# Design review: a minibinder for ribosomal protein uS10

The target was the bacterial small ribosomal subunit protein uS10.

Target sequence: MATKVPKKTKTSSKAKAAEEATAKLRIRVMAYESKILDLSVKQIIDTALRYDAKIQGPIPLPTEIKKYTVNRAAFVYKNAREQFEMRIHKRLIDILNPSAKVIEALTNMSLPSGVNIDVKMI

Starting binder: SEEELLERLEDELYDLVVDFIRKVMRRYGRERADRTWARVQAIIDRYPVEELIRRTRELRREVLGQ

Computed backbone of the complex, before any changes:
């Protein structure tokens, strides 16, 4: 197999082409408290800027309101229903052409509890 | 589904805002872009999701003439 092509092609294209050269990293950050959300967004941005990433956002998204009706064991009181509202605060952030260092740093981040993050490549 | 539609609307809004603010930055500079950004944030805070794309496009038309 002396004529075999160098192996670096597979490893390089897997590591570099997929995540760095062609894509935006879109981060959707959600939390039930806006204070915790804003802190988490700041952490993400600070981390990305430390590694010289280019950032778009953060853009506040509309607060999602979810309503729950709870049938309590206190039906003993008849017609005693409570309706709870849960407010989900959201932010979106794009990181442009993220380097492997940025992706690794963001993956290793420690965020406050109560924060949900959805990440996708665009 | 309702969640899928909401996510599509949020992504569309985000793309619109990013393009809008970049064009304001390029045409009018940093200070105007920052002020326009604040106006976009006010729209997002004030109106239901169904109106956000339309109202943001209205602001874009006012600021960029488009």

Every structure and binding outcome here was predicted by computation, and none was measured.

## 1. V18T

V18T put a hydroxyl in place of a methyl group on binder helix 1. The starting design had no reliable placement on the target, so V18 had no assignable partners. The mutant was predicted to bind more weakly and was set aside. It too lacked a settled position, leaving no contacts to explain the result.

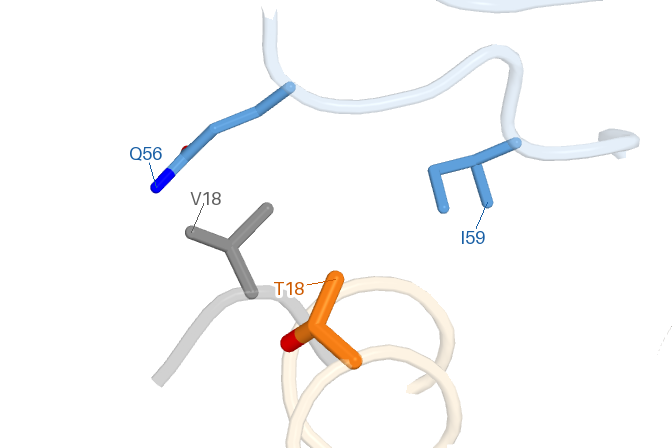
V18T near target Q56 and I59, with the old side chain in gray, the new one in orange and target residues in blue. Throughout, dashed lines are the polar contacts of just the one model drawn; the text goes by what most predictions agree on, which may be fewer bonds.

## 2. R22Q

R22Q removed a positive charge from helix 1, at a residue with no established contacts. Predicted binding weakened, and R22 stayed. The mutant's placement was also uncertain, so the cause was unclear.

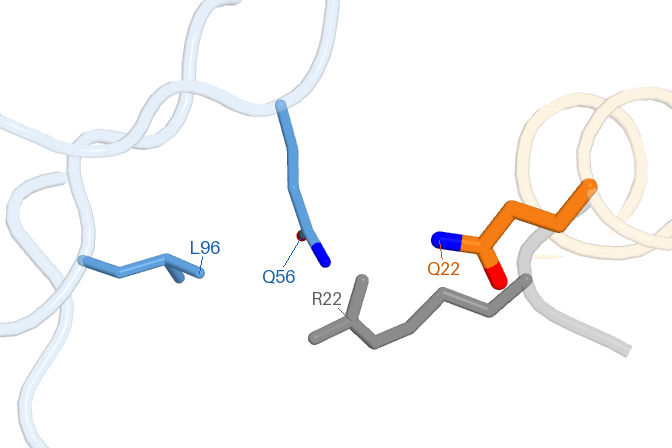
R22Q with target Q56 and L96.

## 3. E10I

E10I exchanged a helix 1 acid, its partners unknown, for a branched hydrophobic residue. This mutant was predicted to bind more weakly and was dropped. No trustworthy interface emerged to show whether the charge mattered.

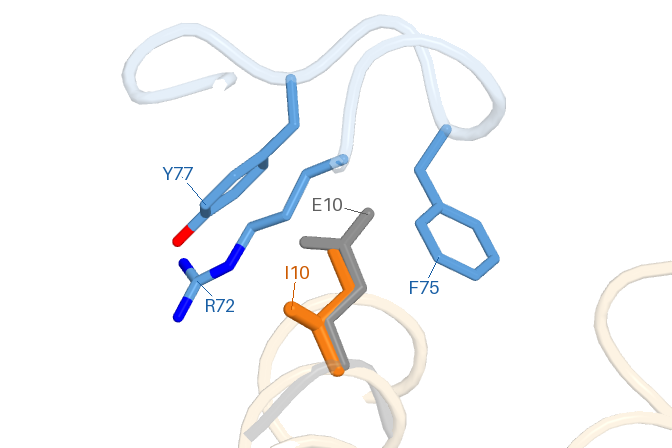
E10I near target R72, F75 and Y77, with the old binder laid onto the new pose.

## 4. E7Y

E7Y placed an aromatic ring one turn earlier, replacing another glutamate without defined contacts. The prediction was for weaker binding, so E7 remained. The ring did not give the binder a dependable docking site.

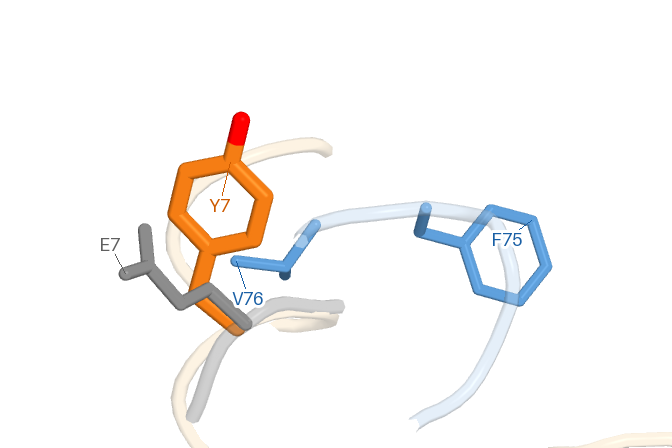
E7Y near target F75 and V76, with the old binder laid onto the new pose.

## 5. L52R

L52R introduced a long, charged side chain on helix 3, where leucine had no known target partner. The mutant was expected to bind more weakly and was discarded. Its position stayed unresolved, though arginine may have disturbed packing between the binder's own helices.

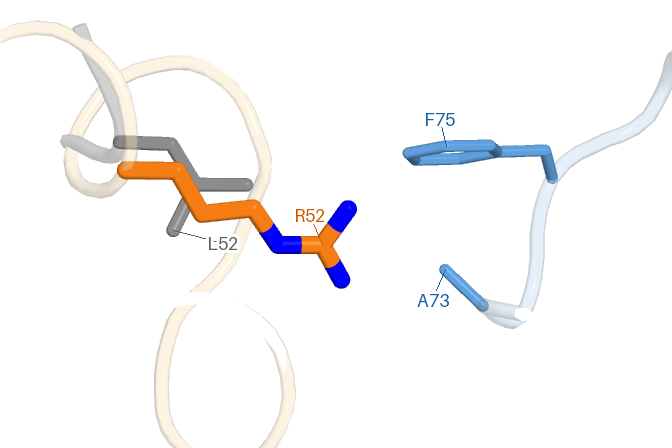
L52R near target A73 and F75, with the old binder laid onto the new pose.

## 6. E3K

E3K reversed a charge near the start of helix 1, again without a known interaction. Predicted binding was essentially unchanged, and the starting sequence remained the working design. Neither charge produced a credible complex.

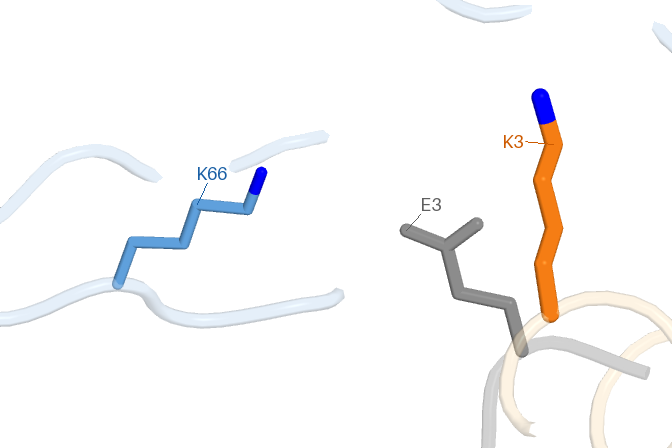
E3K with target K66.

## 7. V17A

V17A trimmed a helix 1 valine whose contacts were likewise undetermined. The smaller residue was predicted to weaken binding and was not kept. A loss of hydrophobic surface was a possible cause, but there was no firm model to check it against.

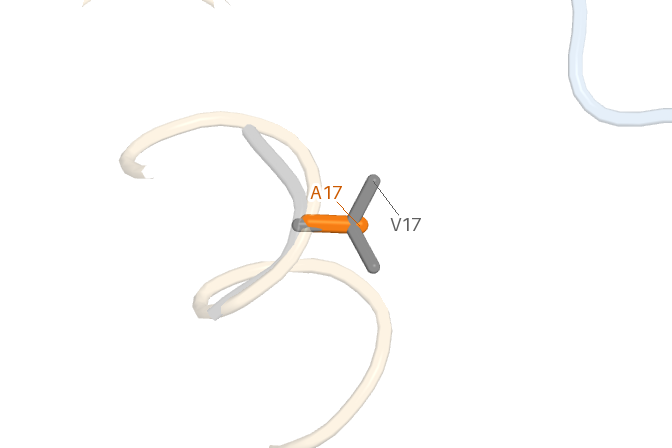
V17A, with the old binder laid onto the new pose and no target residue close enough to draw.

## 8. E58R

E58R turned an acid on helix 3, with no identifiable partner, into a base. The mutant was predicted to bind far more tightly and became the working design.

The binder now had a defined position, yet R58 made no consistent contact with the target. The effect was presumably indirect. Arginine may have altered the charge balance or the interactions among the binder's helices, but the contacts did not explain the gain.

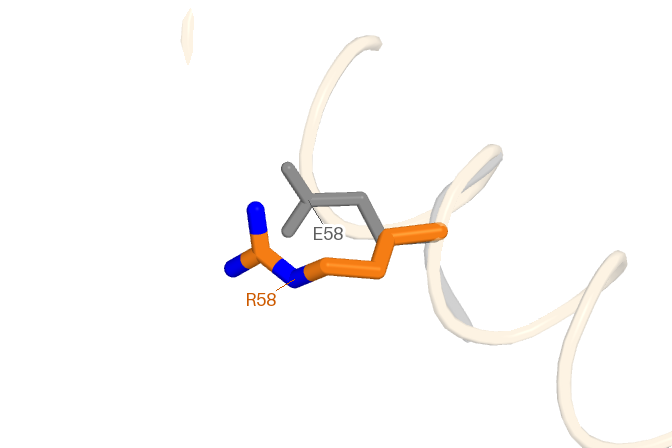
E58R, with the old binder laid onto the new pose and no target residue close enough to draw.

## 9. L13H and D45S

L13H and D45S were made together. On helix 1, L13 had rested against target P62, while on helix 2, D45 had hydrogen-bonded to target T63, including its backbone. Predicted binding became much weaker, and both substitutions were rejected.

The mutant lost its defined position. Polar histidine may have suited the proline ring poorly, and the shorter serine may have fallen short of T63. Either or both could have been responsible.

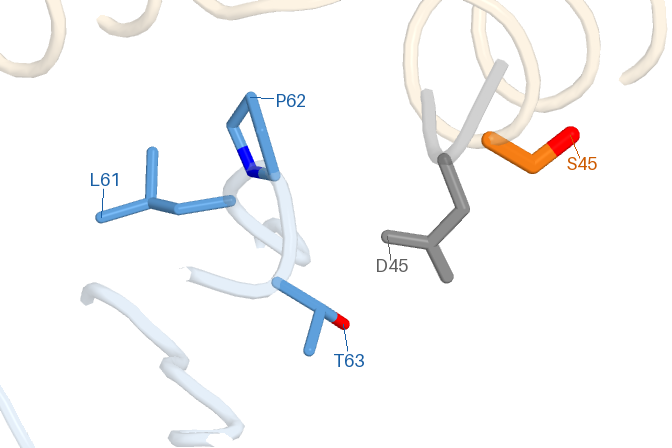
D45S near target L61, P62 and T63, with the mutant laid onto the earlier design's pose.

## 10. R22K and W37Y

R22K kept a positive charge where arginine had only grazed target Q56. W37Y reduced a helix 2 aromatic that had lain against target I59 and P60. Together they were predicted to bind more tightly, and both entered the working design.

K22 still just brushed Q56. Y37 retained the I59 and P60 packing and added a hydrogen bond to the backbone of target P58, while binder V17 gained contact with I59. The smaller ring may have let the helices settle against this loop, although neither substitution was tested alone.

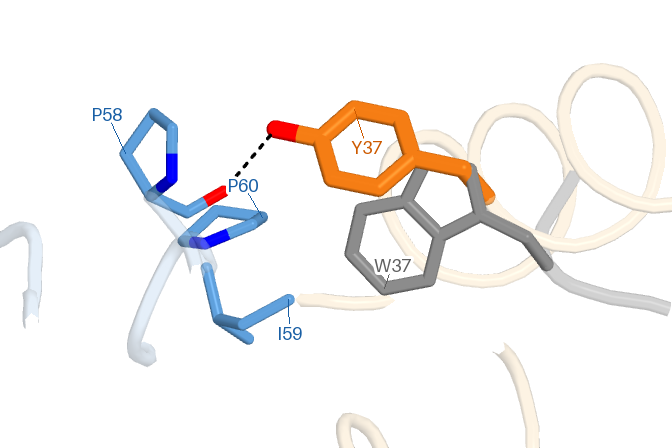
W37Y with target P58, I59 and P60.

## 11. Q41L

Q41L replaced a helix 2 glutamine that had packed against target P60 with a hydrophobic residue. The mutant was predicted to bind far more weakly, so Q41 stayed.

No reliable complex remained. Leucine might seem a natural partner for proline, but it branches closer to the backbone and lacks glutamine's polar tip. Either difference could have spoiled the fit.

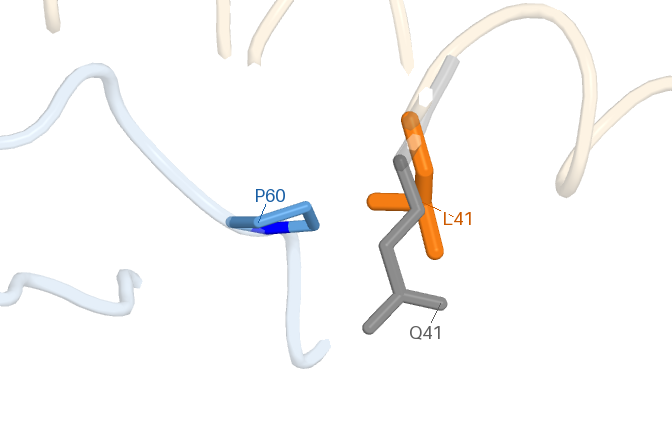
Q41L beside target P60, with the mutant laid onto the earlier design's pose.

## 12. L52M

L52M substituted a longer, unbranched side chain for the leucine that had touched target P62. Expected binding fell sharply, and the working design was unchanged.

The binder's placement became uncertain again. Since methionine is also hydrophobic, length or flexibility was the likelier problem, in keeping with the earlier result for the long arginine.

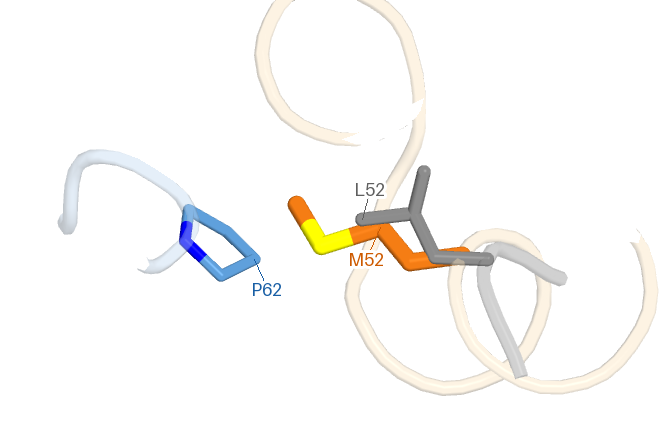
L52M beside target P62, with the mutant laid onto the earlier design's pose.

## 13. Y37F

Y37F removed the hydroxyl from the tyrosine that had hydrogen-bonded to the target P58 backbone and packed against I59 and P60. The mutant was predicted to bind about as tightly as the working design, which kept Y37.

F37 lost the hydrogen bond but preserved the packing. This suggested that the ring mattered more than the hydroxyl, and argued against crediting that bond for the gain in mutant 10.

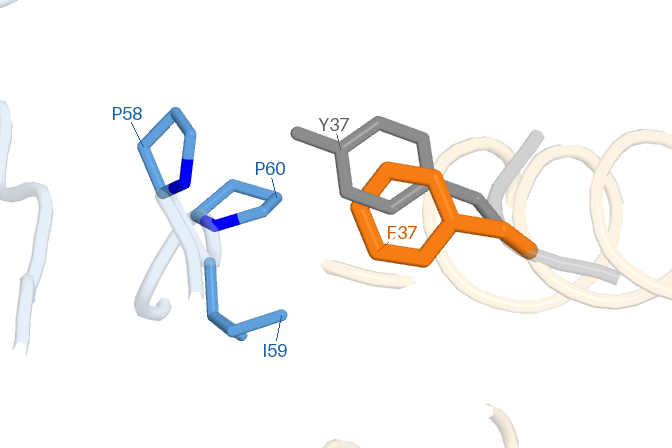
Y37F with target P58, I59 and P60.

## 14. I44V and V49Y

I44V shortened a helix 2 residue that had spanned target P60, L61 and P62. V49Y enlarged a helix 3 residue that had only skimmed P62. Much weaker binding was predicted for the pair, and neither was retained.

The mutant had no dependable docking position. Valine may have left a gap over the loop, or tyrosine may have crowded it, but the two effects could not be separated.

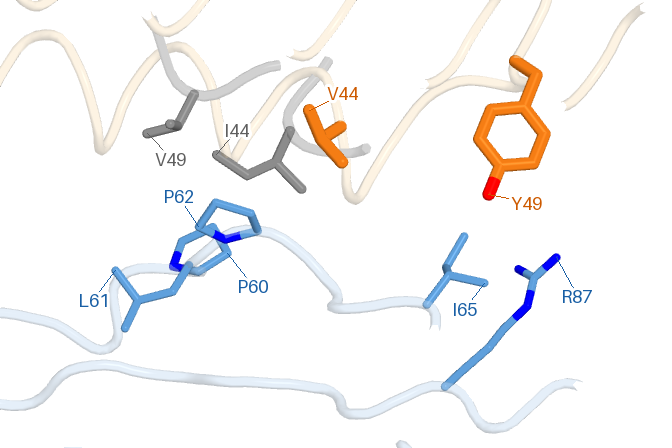
I44V and V49Y with target P60, L61, P62, I65 and R87.

## 15. E7A and D11E

E7A removed a helix 1 acid that had packed against target R28 while lying near the like-charged target D118. D11E lengthened an acid that had formed salt bridges with target R26, R28 and K120. This combination was predicted to bind far more weakly and was abandoned.

The defined interface disappeared. Any relief of repulsion from D118 was evidently insufficient. Alanine may have given up useful packing, or glutamate's extra carbon may have misplaced the charge within the basic cluster.

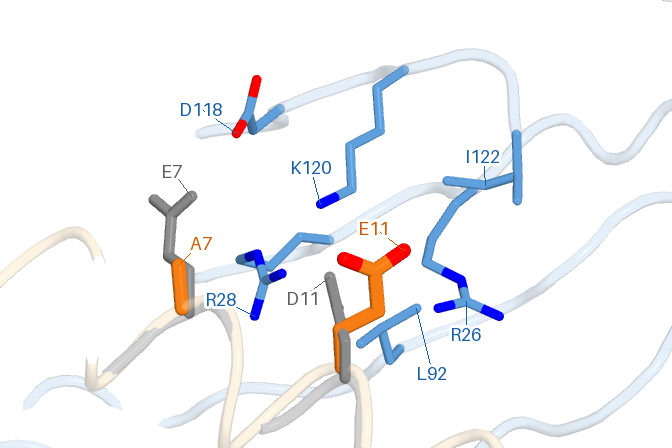
E7A and D11E near target R26, R28, L92, D118, K120 and I122, with the mutant laid onto the earlier design's pose.

## 16. E10R

E10R reversed the charge of a glutamate that had formed salt bridges with target R28 and K90 and packed against L61. Predicted binding weakened greatly, so E10 was kept.

The mutant could no longer be placed with confidence. Arginine probably turned attraction to those basic residues into repulsion. The earlier E10I result was also consistent with a preference for an acid here.

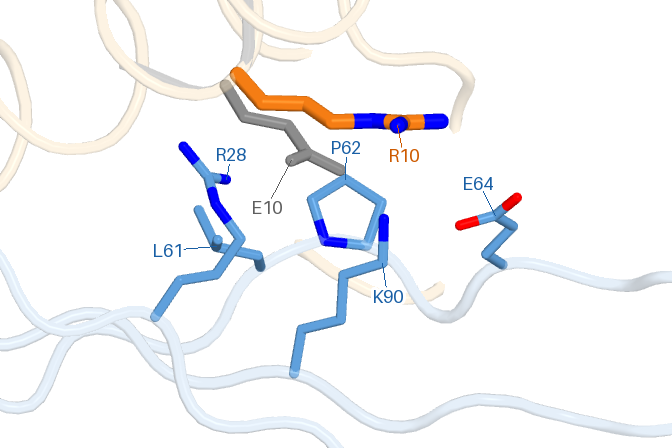
E10R near target R28, L61, P62, E64 and K90, with the mutant laid onto the earlier design's pose.

## 17. L52V

L52V put a shorter, branched side chain in place of the leucine against target P62. The mutant was predicted to bind more tightly and became the working design.

V52 made only marginal contact with P62. Elsewhere, binder Y14 gained packing against target Q56 as V18 lost it, and Y37 lost both its P58 hydrogen bond and its P60 packing. These contacts did not readily explain the gain. A compact residue may have allowed a better overall seating, which would fit the poorer results with methionine and arginine.

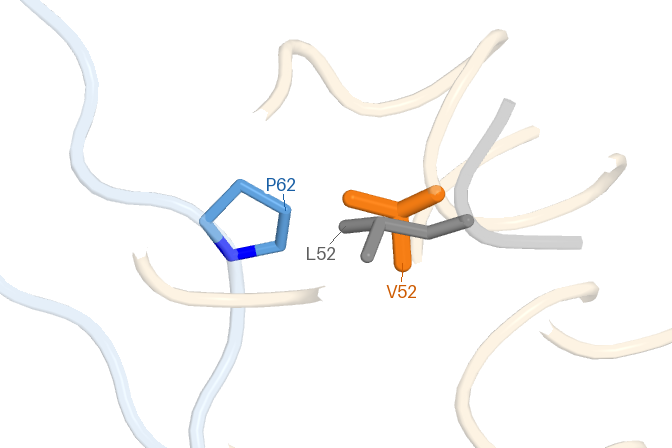
L52V with target P62.

## The best design and what uS10 wants

The best design carried R22K, W37Y, L52V and E58R. It had a confidently modelled interface and was predicted to bind far more tightly than the start.

Final binder: SEEELLERLEDELYDLVVDFIKKVMRRYGRERADRTYARVQAIIDRYPVEEVIRRTRRLRREVLGQ

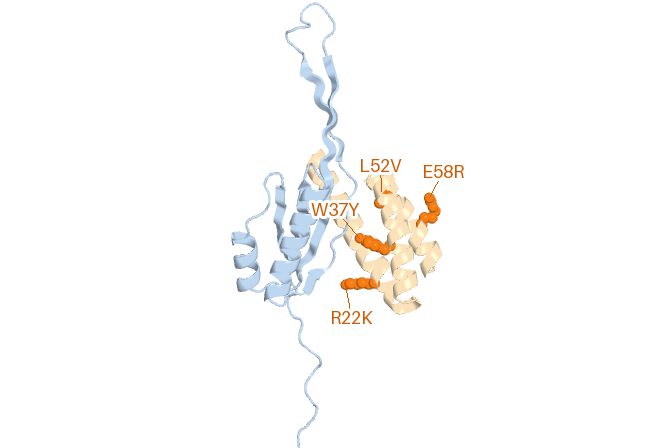
The final complex, with the target in pale blue, the binder in pale orange and side chains that differ from the start as orange spheres.

The predictions favored acids on helix 1 facing the target's basic strands. Binder E10 paired with target R28 and K90, D11 with R26, R28 and K120, and D15 with R26. Binder E7 packed against R28, although E7 and D15 sat near the target acids D118 and D94, respectively. Binder Y14, never varied, packed against target R26, Q56, I59, L92 and D94 and hydrogen-bonded to the backbones of Q56 and D94.

Along the target's proline-rich loop, the models favored closely fitted hydrophobic side chains. Binder V17, V18 and Y37 met I59, I44 covered P60 through P62, and L13 and V49 lay against P62. Tyrosine or phenylalanine served at binder position 37, compact valine did best at 52, and arginine at 58 helped without steady target contact.

The predictions argued against a positive charge at binder position 10, leucine at 41 and long side chains at 52. They also disfavored the pairs L13H with D45S, I44V with V49Y, and E7A with D11E, whose individual effects remained unknown.